# Shaping a minibinder for a nucleoside phosphorylase

The target was pyrimidine/purine nucleoside phosphorylase from Rhodocyclales.

Target sequence: MTEKTLIEGVSVAKEANVYFGGKCVSHNLTLADGTRKSVGVVLPATLTFTTASPEVMEIVAGACSVRMGGDAEWRSFEAGQTFKVAGSSSFDIQVVGSPMHYVCHFG

Starting binder: SGGEEEEEAERIRRMREKIVELVSAWPEVARELGEEPEYMNIPYDGNDPDAIKEVAKQFGFTDEDWEELLRLESYEEVVELVRRVRRRLA

The predicted pose of the binder on its target:
Amino acid sequence: MTEKTLIEGVSVAKEANVYFGGKCVSHNLTLADGTRKSVGVVLPATLTFTTASPEVMEIVAGACSVRMGGDAEWRSFEAGQTFKVAGSSSFDIQVVGSPMHYVCHFG
Amino acid sequence: SGGEEEEEAERIRRMREKIVELVSAWPEVARELGEEPEYMNIPYDGNDPDAIKEVAKQFGFTDEDWEELLRLESYEEVVELVRRVRRRLA
Repeated sequence: MTEKTLIEGVSVAKEANVYFGGKCVSHNLTLADGTRKSVGVVLPATLTFTTASPEVMEIVAGACSVRMGGDAEWRSFEAGQTFKVAGSSSFDIQVVGSPMHYVCHFG
Repeated sequence: SGGEEEEEAERIRRMREKIVELVSAWPEVARELGEEPEYMNIPYDGNDPDAIKEVAKQFGFTDEDWEELLRLESYEEVVELVRRVRRRLA
């Protein structure tokens, strides 16, 4: 049973964001009420994400490990899980084996 | 050997810290100017100093701006630098 696999009624930026030599690709979305999101894929790699505003990262498929703000500890996340990120911060994401798919909820 | 690796890791950590400050200040300056603030979630190779510098270059920073950013000691100074860079690009 697949629920909430679609984001409906959005404007999608046609040009993708391509980062880190293609290891991360995303598209920006704008909802009818002006809410901003992005949907993306991280191929097996370790990346640093830096953000200005608070956001919630939702893992849609695959899995990853996340290390917040220079902490020594990694936490695992799988499809269906989320984690919150404070504004003006950075975090590391590590993907191993299979691609990880995410939604970034700004705000 | 060991000392050089630790010194490089510290340099990279400082570069990453300065990127956080730059990324934070960028929309703050936009709000100050009455402009629409940017929504940003920027992935990069946080262990590669060239990749870190490239993030700043994508904001329009010159090599000189980057060197200045690395020398700054306060967030207020970073905001001033961002203000200068944004005005140059406007």

All structures and binding effects here were computed rather than measured, so they may be mistaken.

## The binder's strand and the helix beside it

The first design carried Asn41Ser. On the binder's strand, Asn41 had hydrogen-bonded to the target's Glu55 and rested against Phe49, Cys104 and Phe106. Once the mutation was made, the predicted interaction strengthened, and this design became the reference, the best so far and the base for further mutations. Ser41 kept the Glu55 bond and the Phe106 contact, while binder Tyr44 gained packing against target Thr50. Serine may have supplied the same bond with an easier fit.

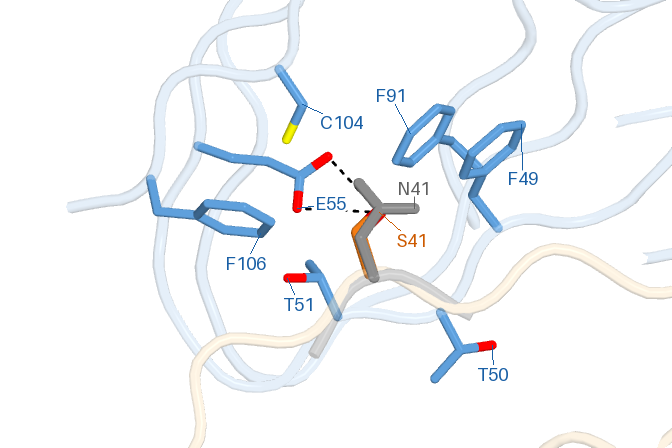
Asn41Ser, with the old side chain in gray, the new in orange, and target residues including Phe49, Glu55 and Phe106 in blue. Only one of the repeated predictions is pictured each time, with dashes for its possible hydrogen bonds; the text follows the consensus of the predictions, so the two can differ.

Next came Val23Ala/Ile42Tyr/Tyr44Ser. Val23, on the first helix, had touched target Thr50, Thr51 and Ala52. Ile42 and Tyr44 had paired backbones with target Thr50 and Thr48, respectively, and Tyr44 had also packed against both and hydrogen-bonded to Thr50. Our calculations indicated that the trio strongly disfavored complex formation. The binder could no longer be placed reliably, perhaps because helix and strand lost packing together.

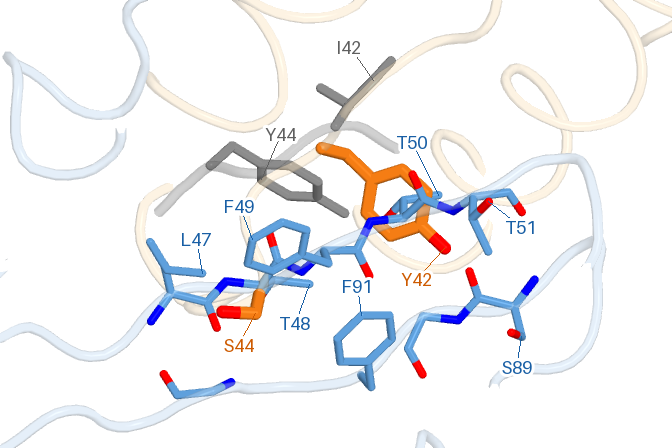
Ile42Tyr/Tyr44Ser laid onto the earlier design's pose, near target Thr48, Phe49 and Thr50.

Ile19Ser/Val20Ser/Ser41Gln changed the partner of target Glu55 and two helix residues that lay against target Thr50, with Val20 also reaching Ser88 and Ser89. The predicted binding call was a large loss. No dependable model of the complex emerged. Stripping hydrophobic cover from Thr50 was a plausible cause, but the glutamine's effect could not be separated out.

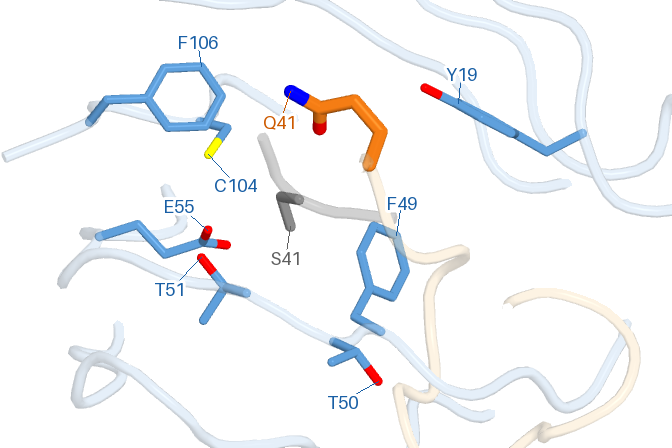
Ser41Gln laid onto the earlier design's pose, near target Phe49, Glu55 and Phe106.

Met40Glu altered the loop just before the strand, where methionine had made a backbone hydrogen bond with target Thr51. The short version: binding was expected to be worse. Yet Glu40 formed a salt bridge with target Arg36, bonded to Ala52 and Ser53, and touched Phe106. Binder Ser41 gained target Thr51, but both it and Tyr39 lost Phe106, so the new bonds may not have repaid the disturbed packing.

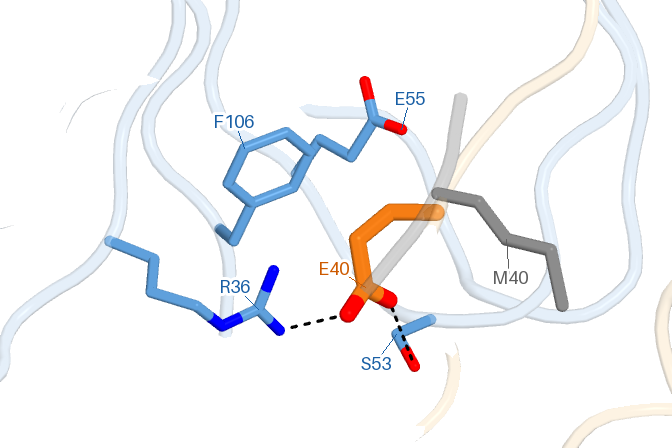
Met40Glu beside target Arg36, Ser53, Glu55 and Phe106.

## The middle of the strand

Ser41Lys put a long, positive side chain where serine had met target Glu55 and Phe106. With lysine in place, the modelled interaction was severely undermined. Lys41 did form a salt bridge with Glu55, and it lay against target Phe49 and Cys104. Drawing a charge out of water into such nonpolar company probably cost more than the bridge returned.

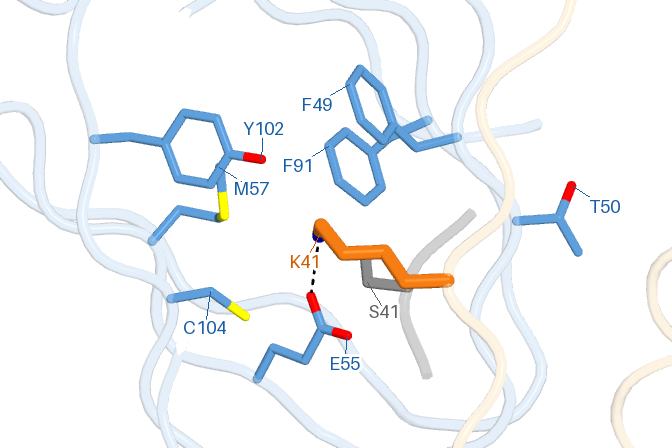
Ser41Lys among target Phe49, Glu55, Met57 and Cys104.

Ile42Val trimmed one carbon from a residue that paired backbones with target Thr50. The calculations indicated that it disfavored complex formation. Valine kept the same pairing, so the contacts did not explain the decline.

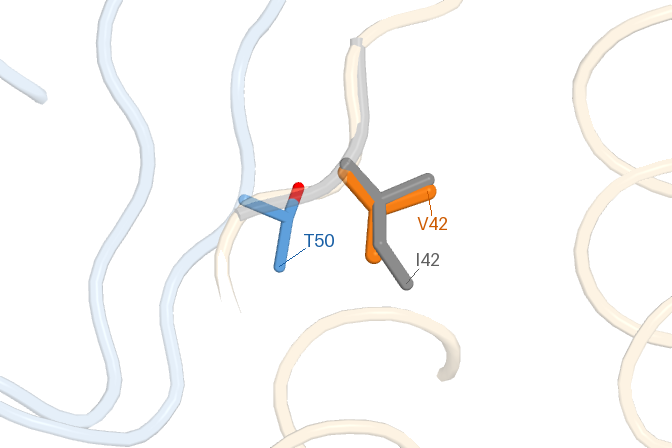
Ile42Val beside target Thr50.

Pro43Ala replaced a proline that had nestled against target Tyr19, Cys24, Leu47 and Phe49. The computed binding call was a gain, and Ala43 joined Ser41 in the reference. Alanine retained only Tyr19 and Phe49. Nearby, binder Met40 took over target Phe106 from Tyr39 and Ser41, and Ser41 picked up target Thr51. Proline restricts the backbone and often suits strands poorly, so alanine may have let this one settle more comfortably.

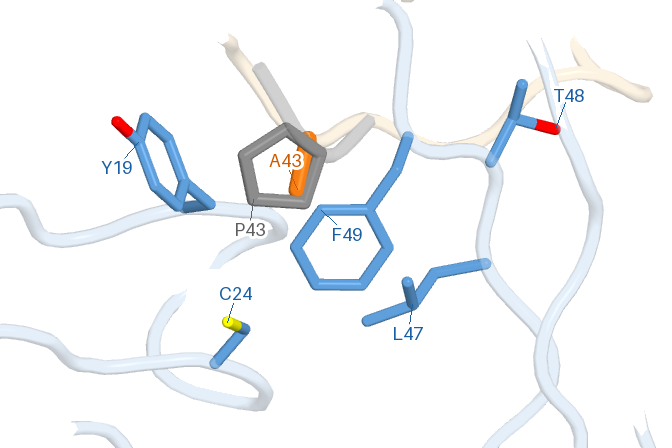
Pro43Ala with target Tyr19, Cys24, Leu47 and Phe49.

## Around the target's Thr48 and Thr50

Arg16Gln/Val20Arg/Met40Gln spanned helix and loop. Arg16 had formed a salt bridge with target Asp92, Val20 had touched Thr50, Ser88 and Ser89, and Met40 had contacted Arg36, Thr51 and Phe106. In short, predicted binding was far worse. Gln16 made no lasting contact, Arg20 lay against target Thr50, Ser89 and Ser90, and Gln40 bonded to the Ala52 backbone while keeping Phe106. Binder Ile19 also lost Thr50. The missing bridge or a crowded helix face could have mattered, but no mutation was isolated.

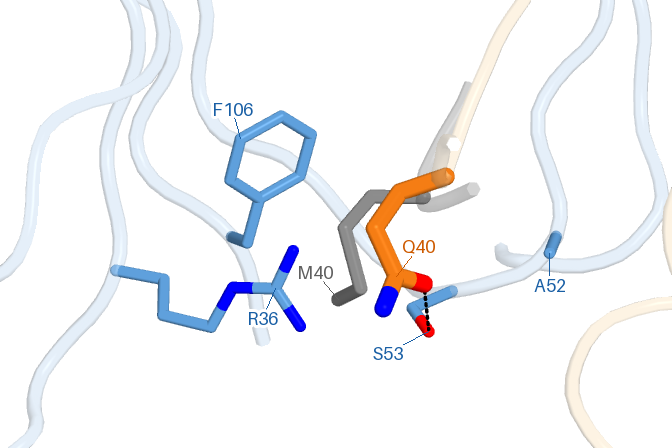
Met40Gln near target Arg36, Ala52, Ser53 and Phe106.

Tyr44Asn changed the aromatic residue that covered target Thr48 and Thr50 and hydrogen-bonded to the latter. Once it was made, the predicted interaction weakened sharply. Asn44 held only the backbone pairing with Thr48, and binder Ser41 lost target Thr51. Backbone pairing apparently needed the support of a side chain that spanned both threonines.

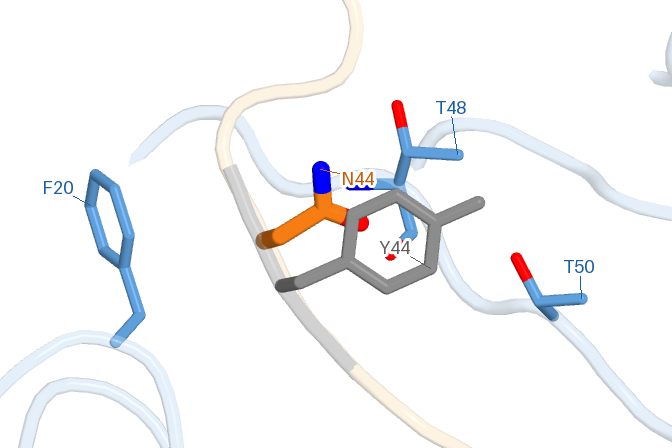
Tyr44Asn with target Phe20, Thr48 and Thr50.

Glu36Arg/Pro37Ala/Gly46Glu altered the loops flanking the strand. Binder Glu36 and Pro37 had only grazed target Arg36, while Gly46 had made a backbone hydrogen bond with target Thr48. Our calculations indicated that the combination heavily disfavored complex formation. They gave no trustworthy arrangement from which to read contacts. Repulsion between arginines, or the loss of loop shapes that proline and glycine favor, might have contributed.

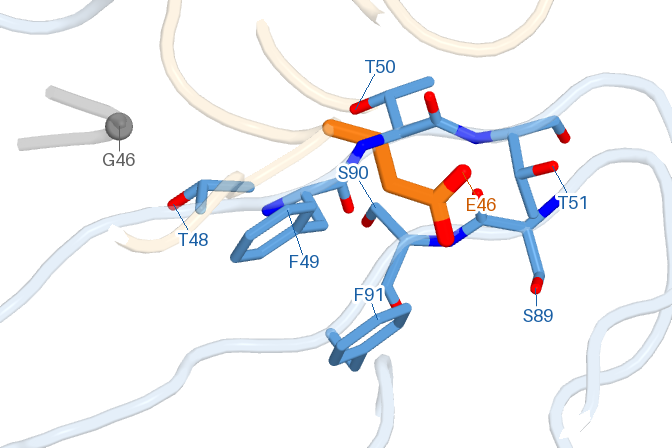
Gly46Glu laid onto the earlier design's pose, with target Thr48, Phe49 and Thr50.

Tyr44Ser, this time alone, again replaced the ring lying over target Thr48 and Thr50. The predicted binding call was a loss. Ser44 kept just the backbone bond to Thr48. Binder Tyr39 gained target Arg36 and Phe106, while Met40 lost Phe106 and Ser41 lost Thr51. The missing tyrosine side chain was again the likely cause, though the contacts did not clearly explain why serine cost less than asparagine.

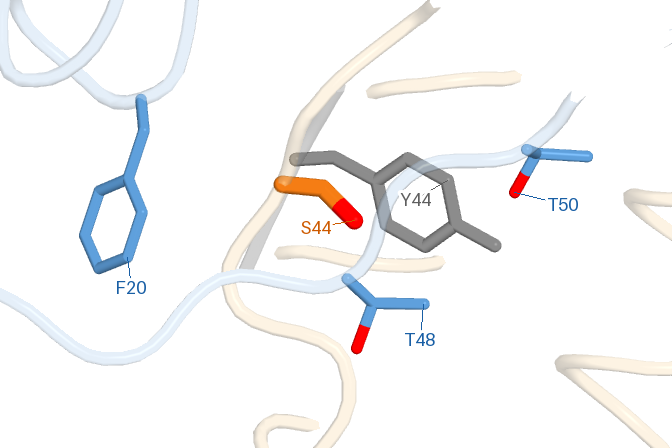
Tyr44Ser with target Phe20, Thr48 and Thr50.

## The Glu55 pocket and nearby Arg36

Gly2Ser/Ser41His/Ile42Val combined a position away from the interface with two on the strand. Ser41 had touched target Thr51 and bonded to Glu55, and Ile42 had paired with Thr50. The short version: binding was expected to be better, and all three mutations entered the reference.

His41 kept both of serine's contacts, added packing against target Phe49, Cys104 and Phe106, and made a backbone hydrogen bond with Tyr19. Val42 retained its pairing, and Ser2 stayed off the target. Binder Tyr39 gained target Arg36 and Phe106 as Met40 loosened its hold on Thr51 and Phe106. Unlike lysine, histidine can readily fill space and hydrogen-bond while uncharged, which may suit this pocket. It was never tried alone, however, so the gain belonged to the combination, even though Ile42Val by itself had fared worse.

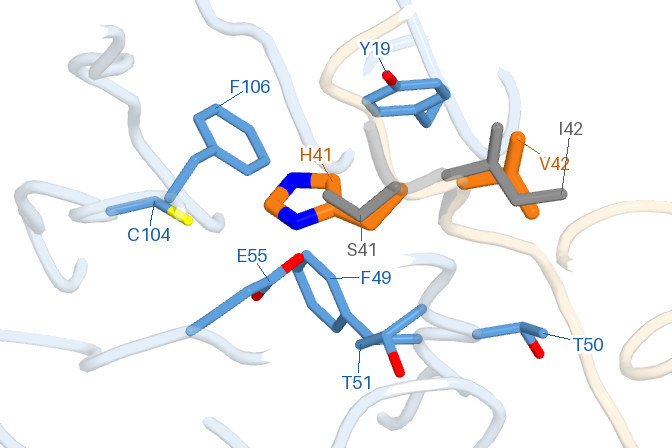
Ser41His/Ile42Val with target Tyr19, Phe49, Thr50, Glu55, Cys104 and Phe106.

Glu36Pro changed a binder loop residue that only brushed target Arg36. With proline in place, the predicted interaction was about the same, and the reference stood. Pro36 had no persistent contact, although binder Met40 gained a backbone bond to target Ala52. The glutamate had probably contributed little.

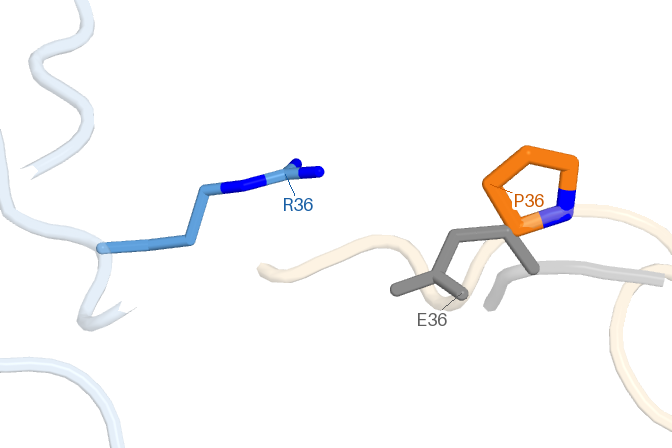
The binder's Glu36Pro near the target's Arg36.

In Glu8Leu/Met40Glu/Gln58Met, Glu8 and Gln58 had lacked stable target contacts, and Met40 had merely skimmed Thr51, Ala52, Ser53, Glu55 and Phe106. Our calculations indicated that the set was roughly neutral toward complex formation, and it was not kept. Glu40 bridged to target Arg36, bonded to Ala52 and touched Phe106, while Met58 reached target Tyr19. These gains may have been offset, since binder Tyr39 lost Arg36 and Phe106, and binder Arg31 came close to the similarly charged Arg36.

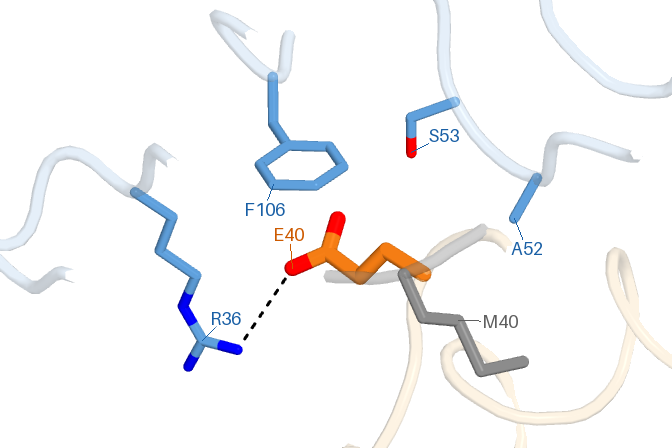
Met40Glu with target Arg36, Ala52, Ser53 and Phe106.

## The rim and outer helix surfaces

Asp65Glu lengthened a side chain on the binder's third helix that had no regular partner on the target. The computed binding call was essentially no change, so Asp65 stayed. Glu65 found no partner either, which likely explained the result.

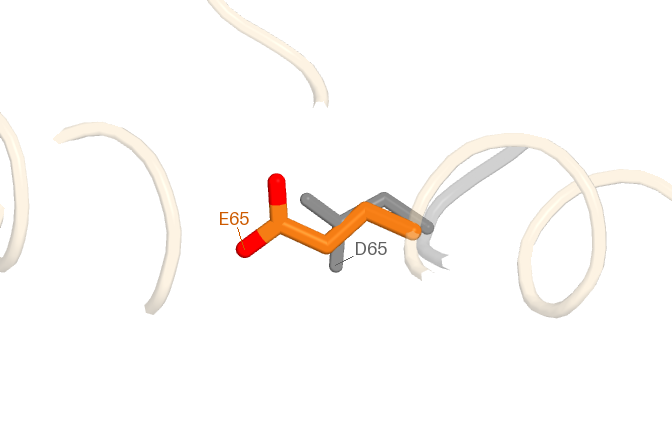
Asp65Glu, with no target residue close enough to be drawn.

Tyr39Phe removed the hydroxyl from a loop residue resting on target Arg36 and Phe106. In short, little change in binding was predicted, and the reference kept tyrosine. Phe39 preserved both contacts, suggesting that the ring did the work.

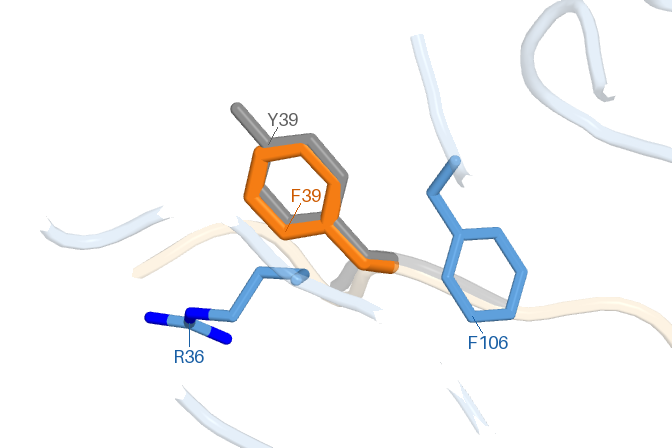
Tyr39Phe beside target Arg36 and Phe106.

Glu8Leu, now alone, replaced a charged residue on the first helix that sat clear of the target. Once it was made, the modelled interaction remained much as in the reference, and the mutation was set aside. Leu8 was presumably too remote to matter.

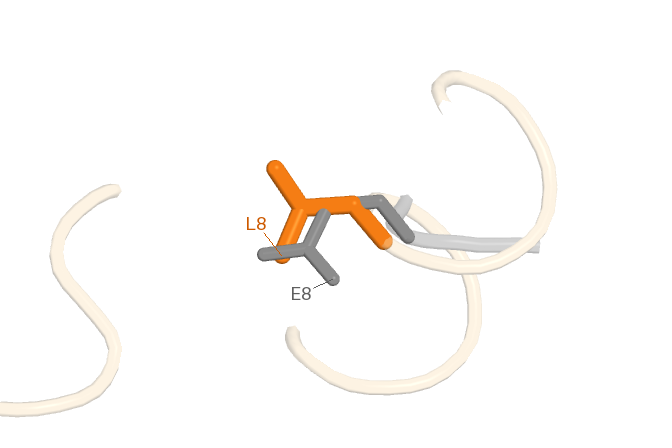
Glu8Leu, with no target residue near enough to be shown.

## What this target wants from a binder

The best design carried Gly2Ser/Asn41His/Ile42Val/Pro43Ala. It was predicted to bind far better than the start, with a confidently modelled interface.

Final binder: SSGEEEEEAERIRRMREKIVELVSAWPEVARELGEEPEYMHVAYDGNDPDAIKEVAKQFGFTDEDWEELLRLESYEEVVELVRRVRRRLA

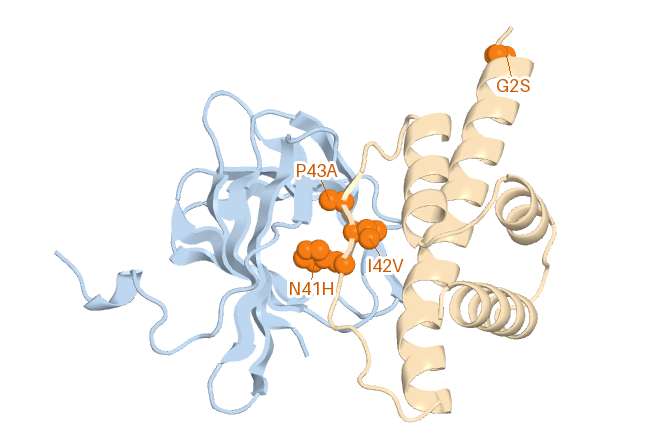
The final complex, with the target in pale blue, the binder in pale orange, and side chains that differ from the start as orange spheres.

The predictions favored a binder strand that paired with target Thr50 and Thr48 through positions 42 and 44, with tyrosine at 44 covering both threonines. They preferred alanine to proline at 43. At 41 they favored a side chain able to hydrogen-bond to target Glu55 without a fixed charge: serine improved on asparagine, and the best design held histidine. Either tyrosine or phenylalanine at 39 served against target Arg36 and Phe106. Hydrophobic Ile19, Val20 and Val23 on the binder's helix covered Thr50, although their individual roles were never isolated.

The predictions argued against lysine at 41, small polar residues at 44 and Ile42Val on its own. They also gave no reward to designs that added salt bridges at 40 or 41, possibly because those bridges came with disturbed packing or a buried charge.